# Designing a nanobody against a YbaB/EbfC family protein

The target is a YbaB/EbfC family nucleoid-associated protein from candidate bacterial phyla.

Target sequence: MFDKIKDLYHLKKQASALQKELSETIIEVTSPDDLIKVEMSCDQKVKSIHIDASYLDPSRQENLELQLKNVLASALSQSQQVAANKMKEMGGLEGLMGGM

Starting nanobody, numbered sequentially along the chain: QVQLVESGGGLVQAGGSLRLACIASGRTSSIYVMAWFRQAPGKEREFVAAIRWTFGRPYYGESVKGRFTISRDNAKNTVYLQMNRLKPEDTAVYFCAAADYKYVNYSRPENYDFWGQGTQVTVSS

Backbone model:
């Protein structure tokens, strides 16, 4: 009982620190054709998108949609990897501190 | 490989404004983010503002949001910090910093490898 309350306090403190860390960690991802760029924070919030002006041609709509799908999928995957790695670091730190 | 030179510091009365500049030289094509930090005597270095190079998107520390504006001039490799409605607690040495990494926590000083020498800003009451 006592150890569970102490553990919950530390988990809440670590979760808040992780959220802050992820919100301030920014990744940039580029589409395979290099014409679309996405800036995302690692709490999975899109901050900026750049689409090359060559995609303003209506004949290129289908390829734009494909490249946008690919770059967004890549951005989400990379942000999830960063988040997973930082959760791992938090768990390792928690173990070293003996559940303070 | 990257050199940063700050300018624009000085003495100003509370409520006043200053504009800092940071000129980057050397291998500037590898910069992903530039930032301002500040340090008052006896205190730890505090994040002020950052601007990512690709999009020019600004990020601000909570204590300066709404009062300070970071901007850039890519042609001059220069980043500016417009400081408005200055308060005595803004008194500090302001440092320009830069990083050449894609994955940067913009608020952490240890994420920046290149630093300027600093410029003093003093706000009198």
């Amino acid at each position: 009982m006592f150890d569970k309350i102490k553990d919950l306090y530390h988990l809440k403190k670590q979760a808040s620190a992780l959220q802050k860390e992820l919100s301030e960690t920014i990744i940039e991802v580029t589409s395979p054709d290099d014409l679309i760029k996405v800036e995302m924070s690692c709490d999975q919030k899109v901050k900026s998108i750049h689409i090359d002006a060559s995609y303003l041609d209506p004949s290129r709509q289908e390829n734009l949609e494909l490249q946008l799908k690919n770059v967004l999928a890549s951005a989400l995957s990379q942000s999830q990897q960063v988040a997973a790695n930082k959760m791992k670091e938090m768990g390792g730190l928690e173990g070293l501190m003996g559940g303070m | 490989q990257v050199q940063l030179v700050e300018s624009g510091g000085g003495l100003v009365q509370a409520g006043g404004s200053l504009r800092l500049a940071c000129i980057a030289s050397g291998r500037t094509s590898s910069i992903y983010v530039m930032a301002w930090f500040r340090q008052a005597p006896g205190k730890e270095r505090e994040f002020v503002a950052a601007i990512r190079w690709t999009f020019g998107r600004p990020y601000y520390g909570e204590s300066v949001k709404g009062r300070f504006t970071i901007s850039r001039d890519n042609a001059k490799n220069t980043v500016y910090l417009q400081m408005n409605r200055l308060k005595p607690e803004d008194t500090a040495v302001y440092f320009c910093a830069a990083a050449d990494y894609k994955y940067v926590n913009y608020s952490r000083p240890e994420n920046y490898d290149f630093w300027g020498q600093g410029t003093q800003v003093t706000v009198s009451s």

All structures and binding outcomes here are computed predictions, not measurements.

## 1. Y32S and F55E

Problem: The binder's Tyr32 grazes target Glu28, while its Phe55 lies against target Lys37, Val38, Glu39, Ser48, Ile49 and His50. What do Y32S and F55E do to the starting template?

Solution: Predicted affinity falls sharply, and no reliable pose emerges. Glu55 probably suffers from replacing a nonpolar ring with a negative charge beside target Glu39, though Ser32 may contribute.

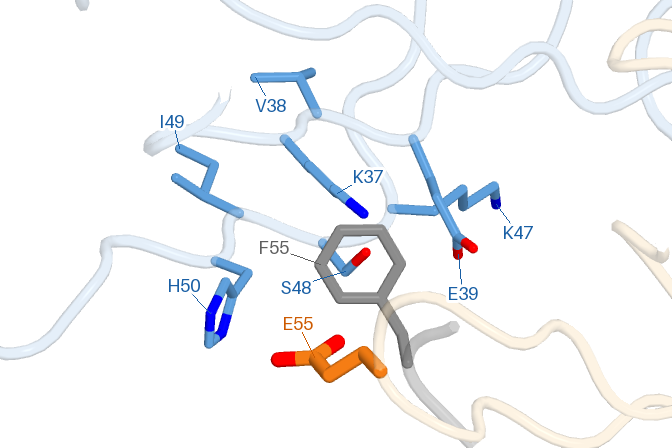
F55E near target Lys37, Glu39 and His50, with the old side chain gray, the new one orange and target residues blue. Only one of the repeated predictions is pictured each time, with dashes for its possible hydrogen bonds; the description keeps to bonds found in a majority of the models.

## 2. Y32D and Y103L

Problem: The binder's Tyr103 rests on target Ile27 and hydrogen-bonds to Gln78. How does Y103L fare with Y32D, which replaces the ring grazing target Glu28?

Solution: The modelled interaction gets weaker, and the binder's placement is uncertain. Asp32 may repel target Glu28, or leucine may fit poorly against Ile27.

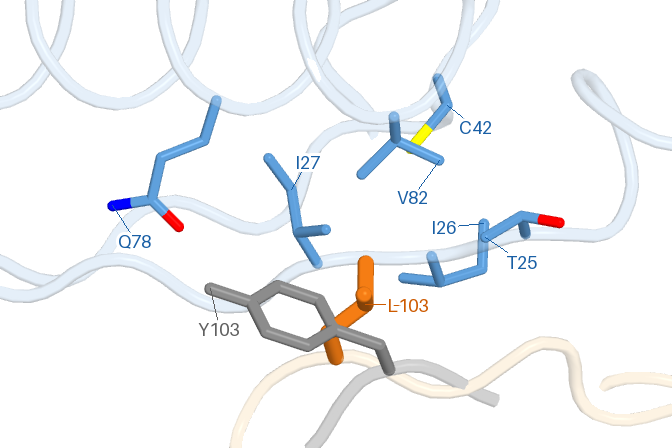
Y103L with target Ile27, Gln78 and Val82.

## 3. N105T and R108Y

Problem: The binder's Asn105 hydrogen-bonds to target Glu21 and touches Glu24, while its Arg108 forms a salt bridge with Glu21. What follows from N105T and R108Y?

Solution: Predicted affinity is about the same, so the template stays. Thr105 touches target Glu24 and hydrogen-bonds to Thr25, and Tyr108 leans on Glu21. These contacts may offset the lost polar bonds to Glu21.

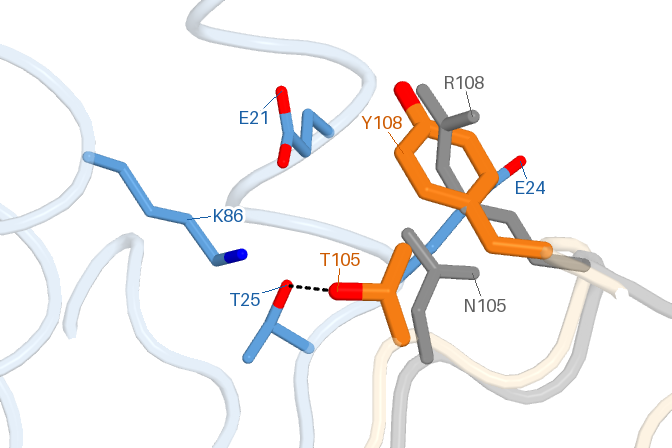
N105T and R108Y with target Glu21, Glu24 and Thr25.

## 4. F55L and Y103I

Problem: The binder's Phe55 covers the target strands around Lys37 and His50, and its Tyr103 meets target Ile27 and Gln78. What happens with the aliphatic replacements F55L and Y103I?

Solution: Predicted affinity rises, and this candidate becomes the template. Leu55 keeps contact with target Lys37, Glu39, Ser48 and His50. Ile103 gives up the Gln78 bond but sits against Ile27 and Val82, while binder Thr54 now packs against target Glu28 and Lys37. Compact nonpolar groups may seat both loops better, though neither edit can be credited alone.

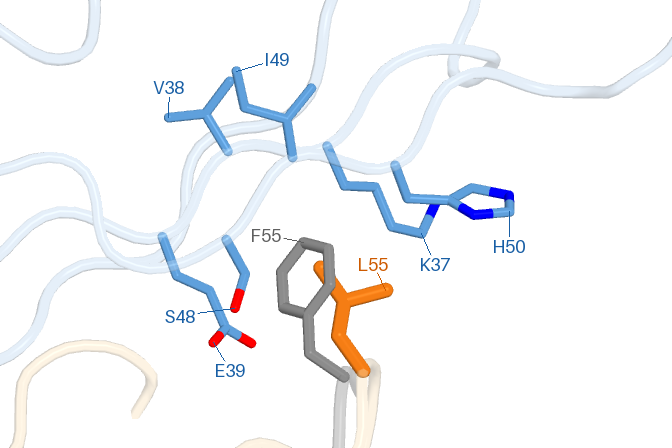
F55L with target Lys37, Glu39, Ser48 and His50.

## 5. T54R and K102T

Problem: The binder's Thr54 hydrogen-bonds to target Glu28 and touches Lys37. Its Lys102 only brushes target Ile26, Ile27 and Glu28. What is the effect of T54R and K102T?

Solution: The modelled interaction gets stronger, and both edits enter the template. Arg54 forms salt bridges with target Glu28 and Asp34, despite lying near the positive Lys37. Thr102 makes a backbone hydrogen bond with target Glu28. Charge pairing and better strand pairing could each help, and threonine is well suited to an extended backbone.

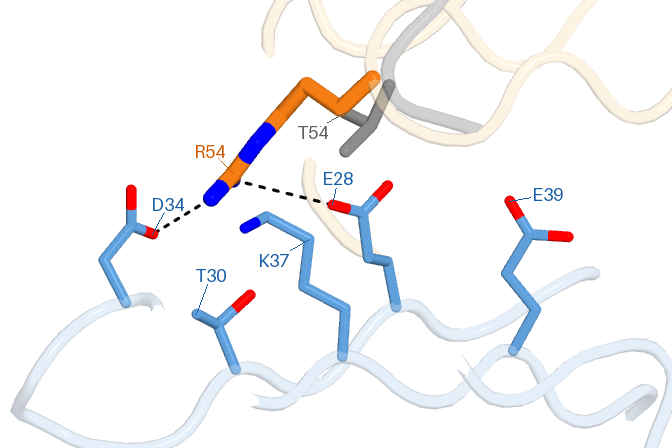
T54R with target Glu28, Asp34 and Lys37.

## 6. S107N and R108K

Problem: The binder's Ser107 hydrogen-bonds to target Glu24, and its Arg108 pairs with target Glu21. How do the conservative edits S107N and R108K compare?

Solution: Predicted affinity is much lower, with no dependable pose. Since candidate 3 tolerates losing Arg108, suspicion leans toward Asn107, which may be too long to reproduce serine's bond.

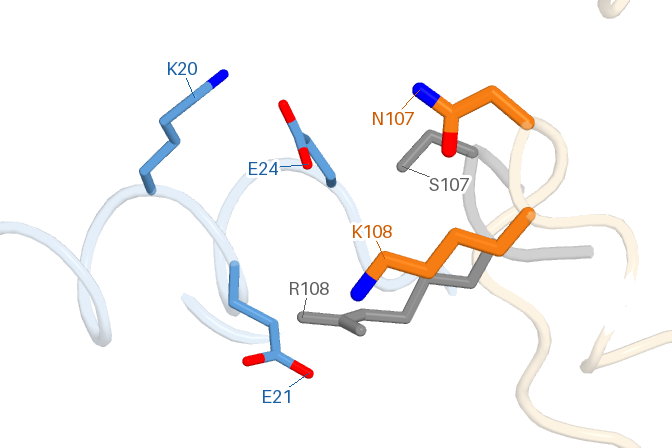
R108K and S107N with target Lys20, Glu21 and Glu24.

## 7. R54F and I103L

Problem: The binder's Arg54 bridges to target Glu28 and Asp34, and its Ile103 contacts target Ile27 and Val82. What comes of R54F and I103L?

Solution: The pair is predicted to impair binding severely, and the complex is poorly defined. Phenylalanine offers the target's acids neither charge nor hydrogen bonds. Leu103 also appears in the weaker candidate 2, so its different branching may matter too.

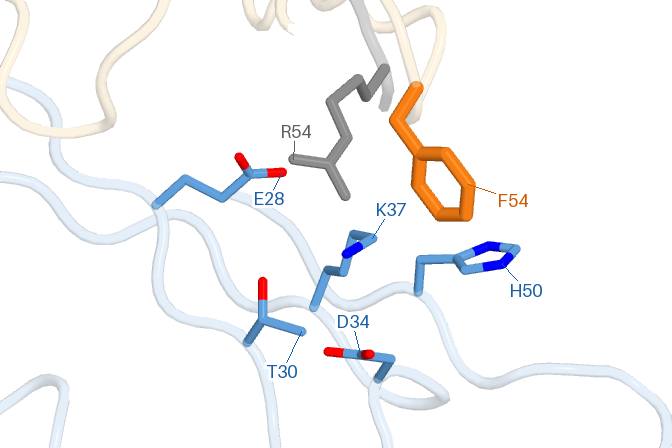
R54F with target Glu28, Asp34 and Lys37.

## 8. V104T and S107T

Problem: The binder's Val104 pairs its backbone with target Ile26, and its Ser107 bonds to target Glu24. What does threonine do at both sites, as V104T and S107T?

Solution: Predicted affinity falls steeply, without a trustworthy pose. Both bonds remain chemically possible, so the contacts do not explain this. Added polarity at 104 or crowding at 107 might be responsible.

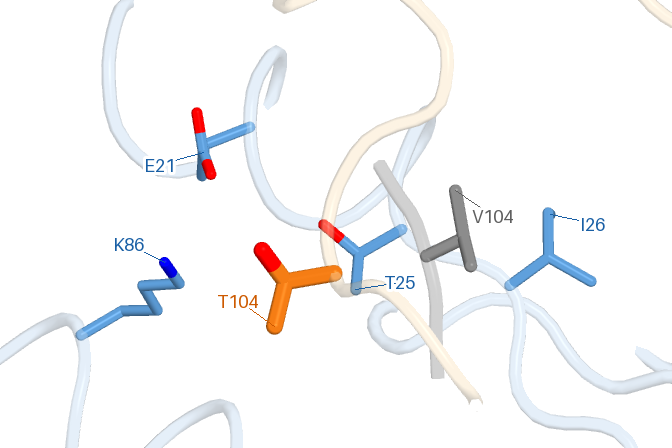
V104T, overlaid on the template's pose, with target Thr25 and Ile26.

## 9. L55R and Y106S

Problem: The binder's Leu55 touches target Lys37, Glu39 and His50. Its Tyr106 lies on target Glu24 and Ile26, with a backbone bond to Glu24. Where do L55R and Y106S lead?

Solution: The modelled interaction gets far weaker, and no clear placement is found. Arg55 would bring positive charge near target Lys37, while Ser106 is probably too small to cover Ile26.

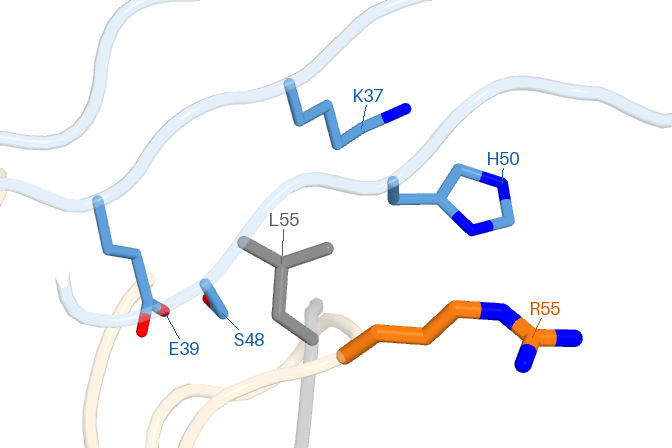
L55R, overlaid on the template's pose, with target Lys37, Glu39 and His50.

## 10. R57T and N105R

Problem: The binder's Arg57 bonds to the backbone of target Lys47, close to that residue's like charge. Its Asn105 bonds to target Glu21 and touches Glu24 and Thr25. What do R57T and N105R bring?

Solution: Predicted affinity is far lower, and the pose is unresolved. Although the nearby target glutamates could suit its charge, Arg105 may be too bulky. Thr57's share cannot be separated here.

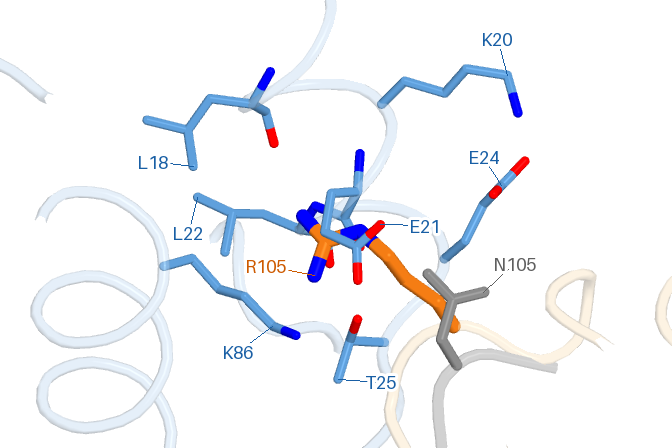
N105R, overlaid on the template's pose, with target Glu21, Glu24 and Thr25.

## 11. R52S and R57T

Problem: The binder's Arg52 touches target Ile26 and forms salt bridges with Glu28 and Glu39, while its Arg57 sits against target Lys47. How does the design respond to R52S and R57T?

Solution: These edits are predicted to improve binding and are carried into the template. Ser52, Thr57 and the binder's Tyr59 all hydrogen-bond to target Glu39, although Arg54 loses its bridge to target Asp34. Hydroxyls gathered around Glu39, with less repulsion from Lys47, plausibly outweigh the lost salt bridges. The result also points toward Arg105 as the trouble in candidate 10.

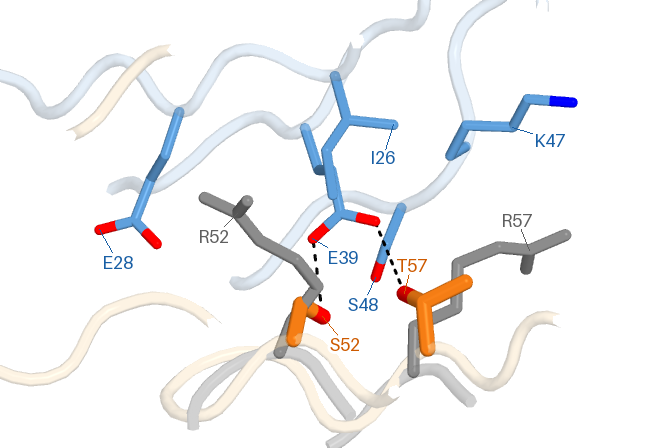
R57T and R52S with target Glu28, Glu39 and Lys47.

## 12. Y106M and S107D

Problem: The binder's Tyr106 covers target Glu24 and Ile26, and its Ser107 bonds to Glu24. What results from Y106M and S107D?

Solution: Predicted affinity falls a long way, leaving no credible pose. Asp107 would face the like charge of target Glu24, and flexible methionine may be a poor substitute for a flat ring.

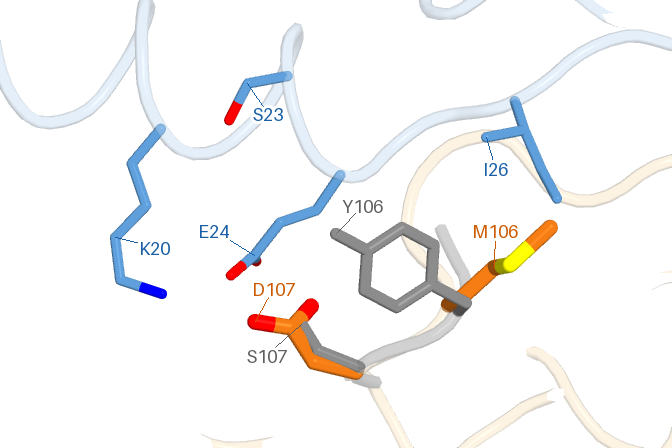
Y106M and S107D, overlaid on the template's pose, with target Glu24 and Ile26.

## 13. L55Y and Y106N

Problem: The binder's Leu55 now touches target Glu28, Lys37, Glu39, Ser48 and His50, while its Tyr106 rests on target Glu24 and Ile26. How do L55Y and Y106N perform?

Solution: The modelled interaction becomes much weaker, with the binder's position in doubt. Asn106 likely leaves target Ile26 poorly covered. Position 55 accepts phenylalanine in the starting design, so any problem with tyrosine may lie in its hydroxyl.

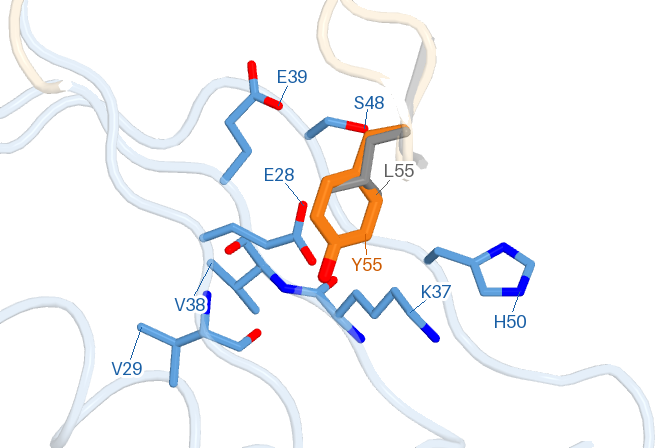
L55Y, overlaid on the template's pose, with target Lys37, Glu39 and His50.

## 14. Y32I and Y59D

Problem: The binder's Tyr32 leans on target Glu28. Its Tyr59 contacts target Ile26 and Lys47 and hydrogen-bonds to Glu39. What changes with Y32I and Y59D?

Solution: A large loss of affinity is predicted, and no pose is convincing. Asp59 would swap a hydrogen-bond donor for a charge that repels target Glu39, and would lose the ring's packing. Ile32 may add to the cost.

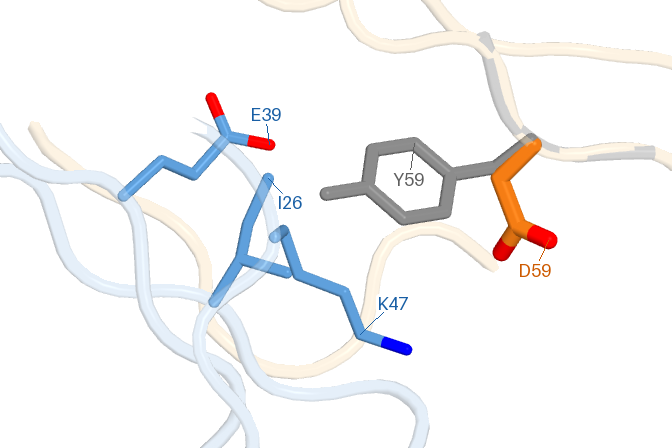
Y59D, overlaid on the template's pose, with target Ile26, Glu39 and Lys47.

## 15. L55E and S107N

Problem: The binder's Leu55 sits among target Glu28, Lys37, Glu39, Ser48 and His50, and its Ser107 bonds to target Glu24. What about L55E with S107N?

Solution: Predicted affinity is markedly lower, and the model settles on no firm pose. Glu55 and Asn107 each recur from an earlier weak candidate. Repulsion from the target's glutamates at 55 and a poor fit at 107 both remain plausible.

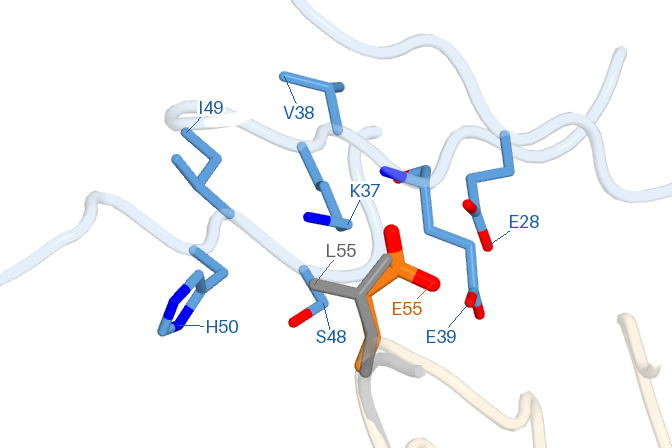
L55E, overlaid on the template's pose, with target Glu28, Lys37 and Glu39.

## 16. L55Q and T102F

Problem: The binder's Leu55 lies across the target strands bearing Glu39 and His50, and its Thr102 pairs backbones with target Glu28. What do L55Q and T102F yield?

Solution: Binding is predicted to be heavily impaired, with no reliable pose. Gln55 is uncharged, hinting that polarity itself is unwelcome there. Alternatively, the bulky Phe102 may disturb the strand pairing.

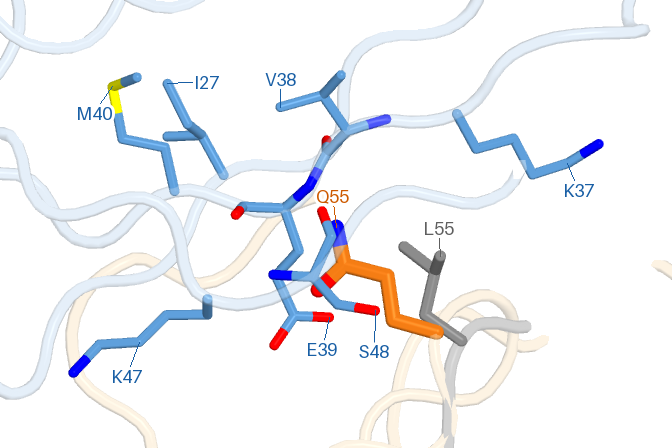
L55Q, overlaid on the template's pose, with target Lys37, Glu39 and Ser48.

## 17. Y59F and Y106S

Problem: The binder's Tyr59 and Tyr106 both touch target Ile26, and they bond to target Glu39 and the Glu24 backbone, respectively. How do Y59F and Y106S affect the complex?

Solution: Predicted affinity falls greatly, and the arrangement is uncertain. Phe59 lacks the hydroxyl that reaches target Glu39, while Ser106 lacks the ring that covers Ile26. Either loss could account for the result.

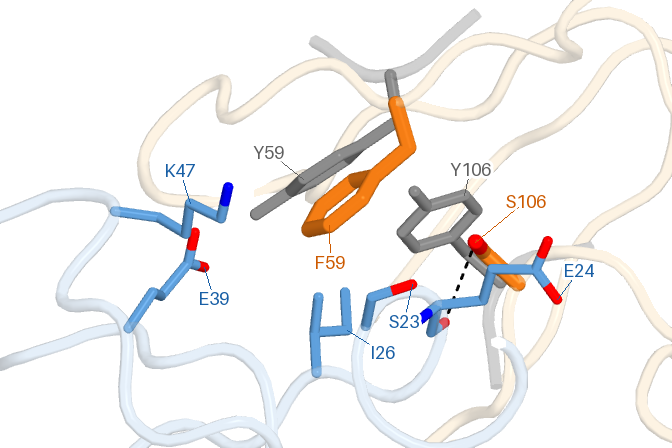
Y59F and Y106S with target Glu24, Ile26 and Glu39.

## 18. S52H and N105H

Problem: The binder's Ser52 hydrogen-bonds to target Glu39, and its Asn105 bonds to target Glu21 while touching Glu24. What happens with S52H and N105H?

Solution: The modelled interaction gets far weaker. His52 touches target Glu39 but bonds to Glu28 instead, His105 keeps a bond to Glu21, and binder Leu55 loses contact with target Glu28 and Lys37. The rigid rings may shift the loops, but these contacts do not fully explain so large a drop.

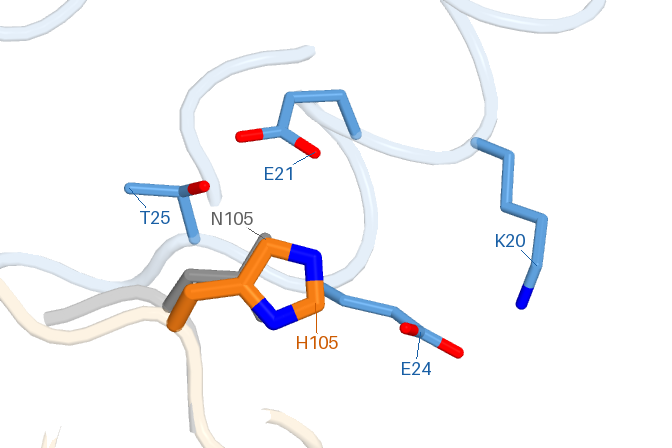
N105H with target Glu21, Glu24 and Thr25.

## 19. Y32H and Y106W

Problem: The binder's Tyr32 rests on target Glu28, and its Tyr106 on target Glu24 and Ile26. How do the ring swaps Y32H and Y106W compare?

Solution: Predicted affinity is essentially unchanged, and the template is retained. His32 hydrogen-bonds to target Glu28. Trp106 preserves the packing and backbone pairing, adding a bond to the Glu24 backbone. Both sites appear to accept another aromatic ring.

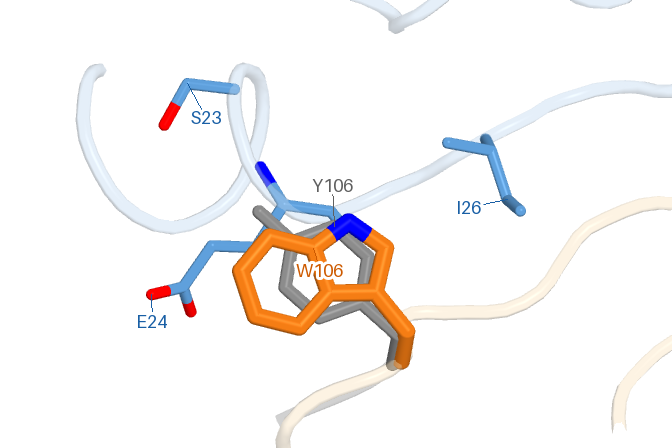
Y106W with target Ser23, Glu24 and Ile26.

## What this target wants

The best design is candidate 11, carrying R52S, T54R, F55L, R57T, K102T and Y103I. Its modelled interface is confident, and its predicted affinity is far higher than the starting nanobody's.

Final sequence: QVQLVESGGGLVQAGGSLRLACIASGRTSSIYVMAWFRQAPGKEREFVAAISWRLGTPYYGESVKGRFTISRDNAKNTVYLQMNRLKPEDTAVYFCAAADYTIVNYSRPENYDFWGQGTQVTVSS

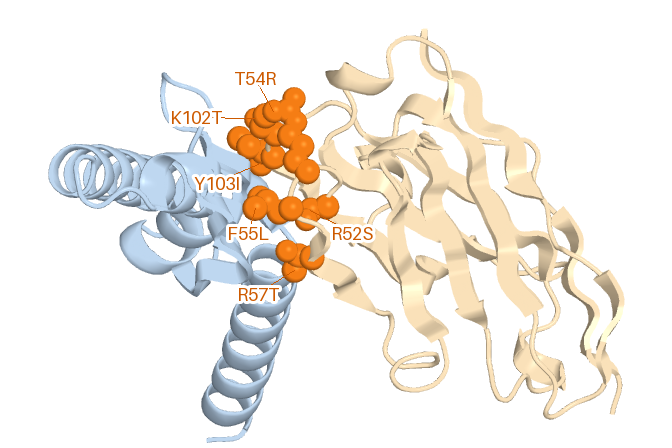
The final complex, with the target pale blue, the binder pale orange and side chains that differ from the start as orange spheres.

Because the edits come in pairs, individual preferences are inferences. In the binder's CDR3, the predictions favor backbone pairing of Thr102, Val104 and Tyr106 with target Glu28, Ile26 and Glu24. They favor isoleucine at 103 against target Ile27 and Val82, a large aromatic at 106 over Ile26, and serine at 107 beside Glu24. Binder positions 105 and 108, facing target Glu21, tolerate threonine and tyrosine together.

In CDR2, the predictions favor hydroxyls at 52, 57 and 59 around target Glu39, arginine at 54 for target Glu28, and nonpolar leucine at 55. Position 32 in CDR1 accepts tyrosine or histidine.

The modelled results argue against acids facing the target's glutamates, polar groups at 55, leucine at 103, bulky residues at 105, losing the ring at 106, and enlarging Ser107.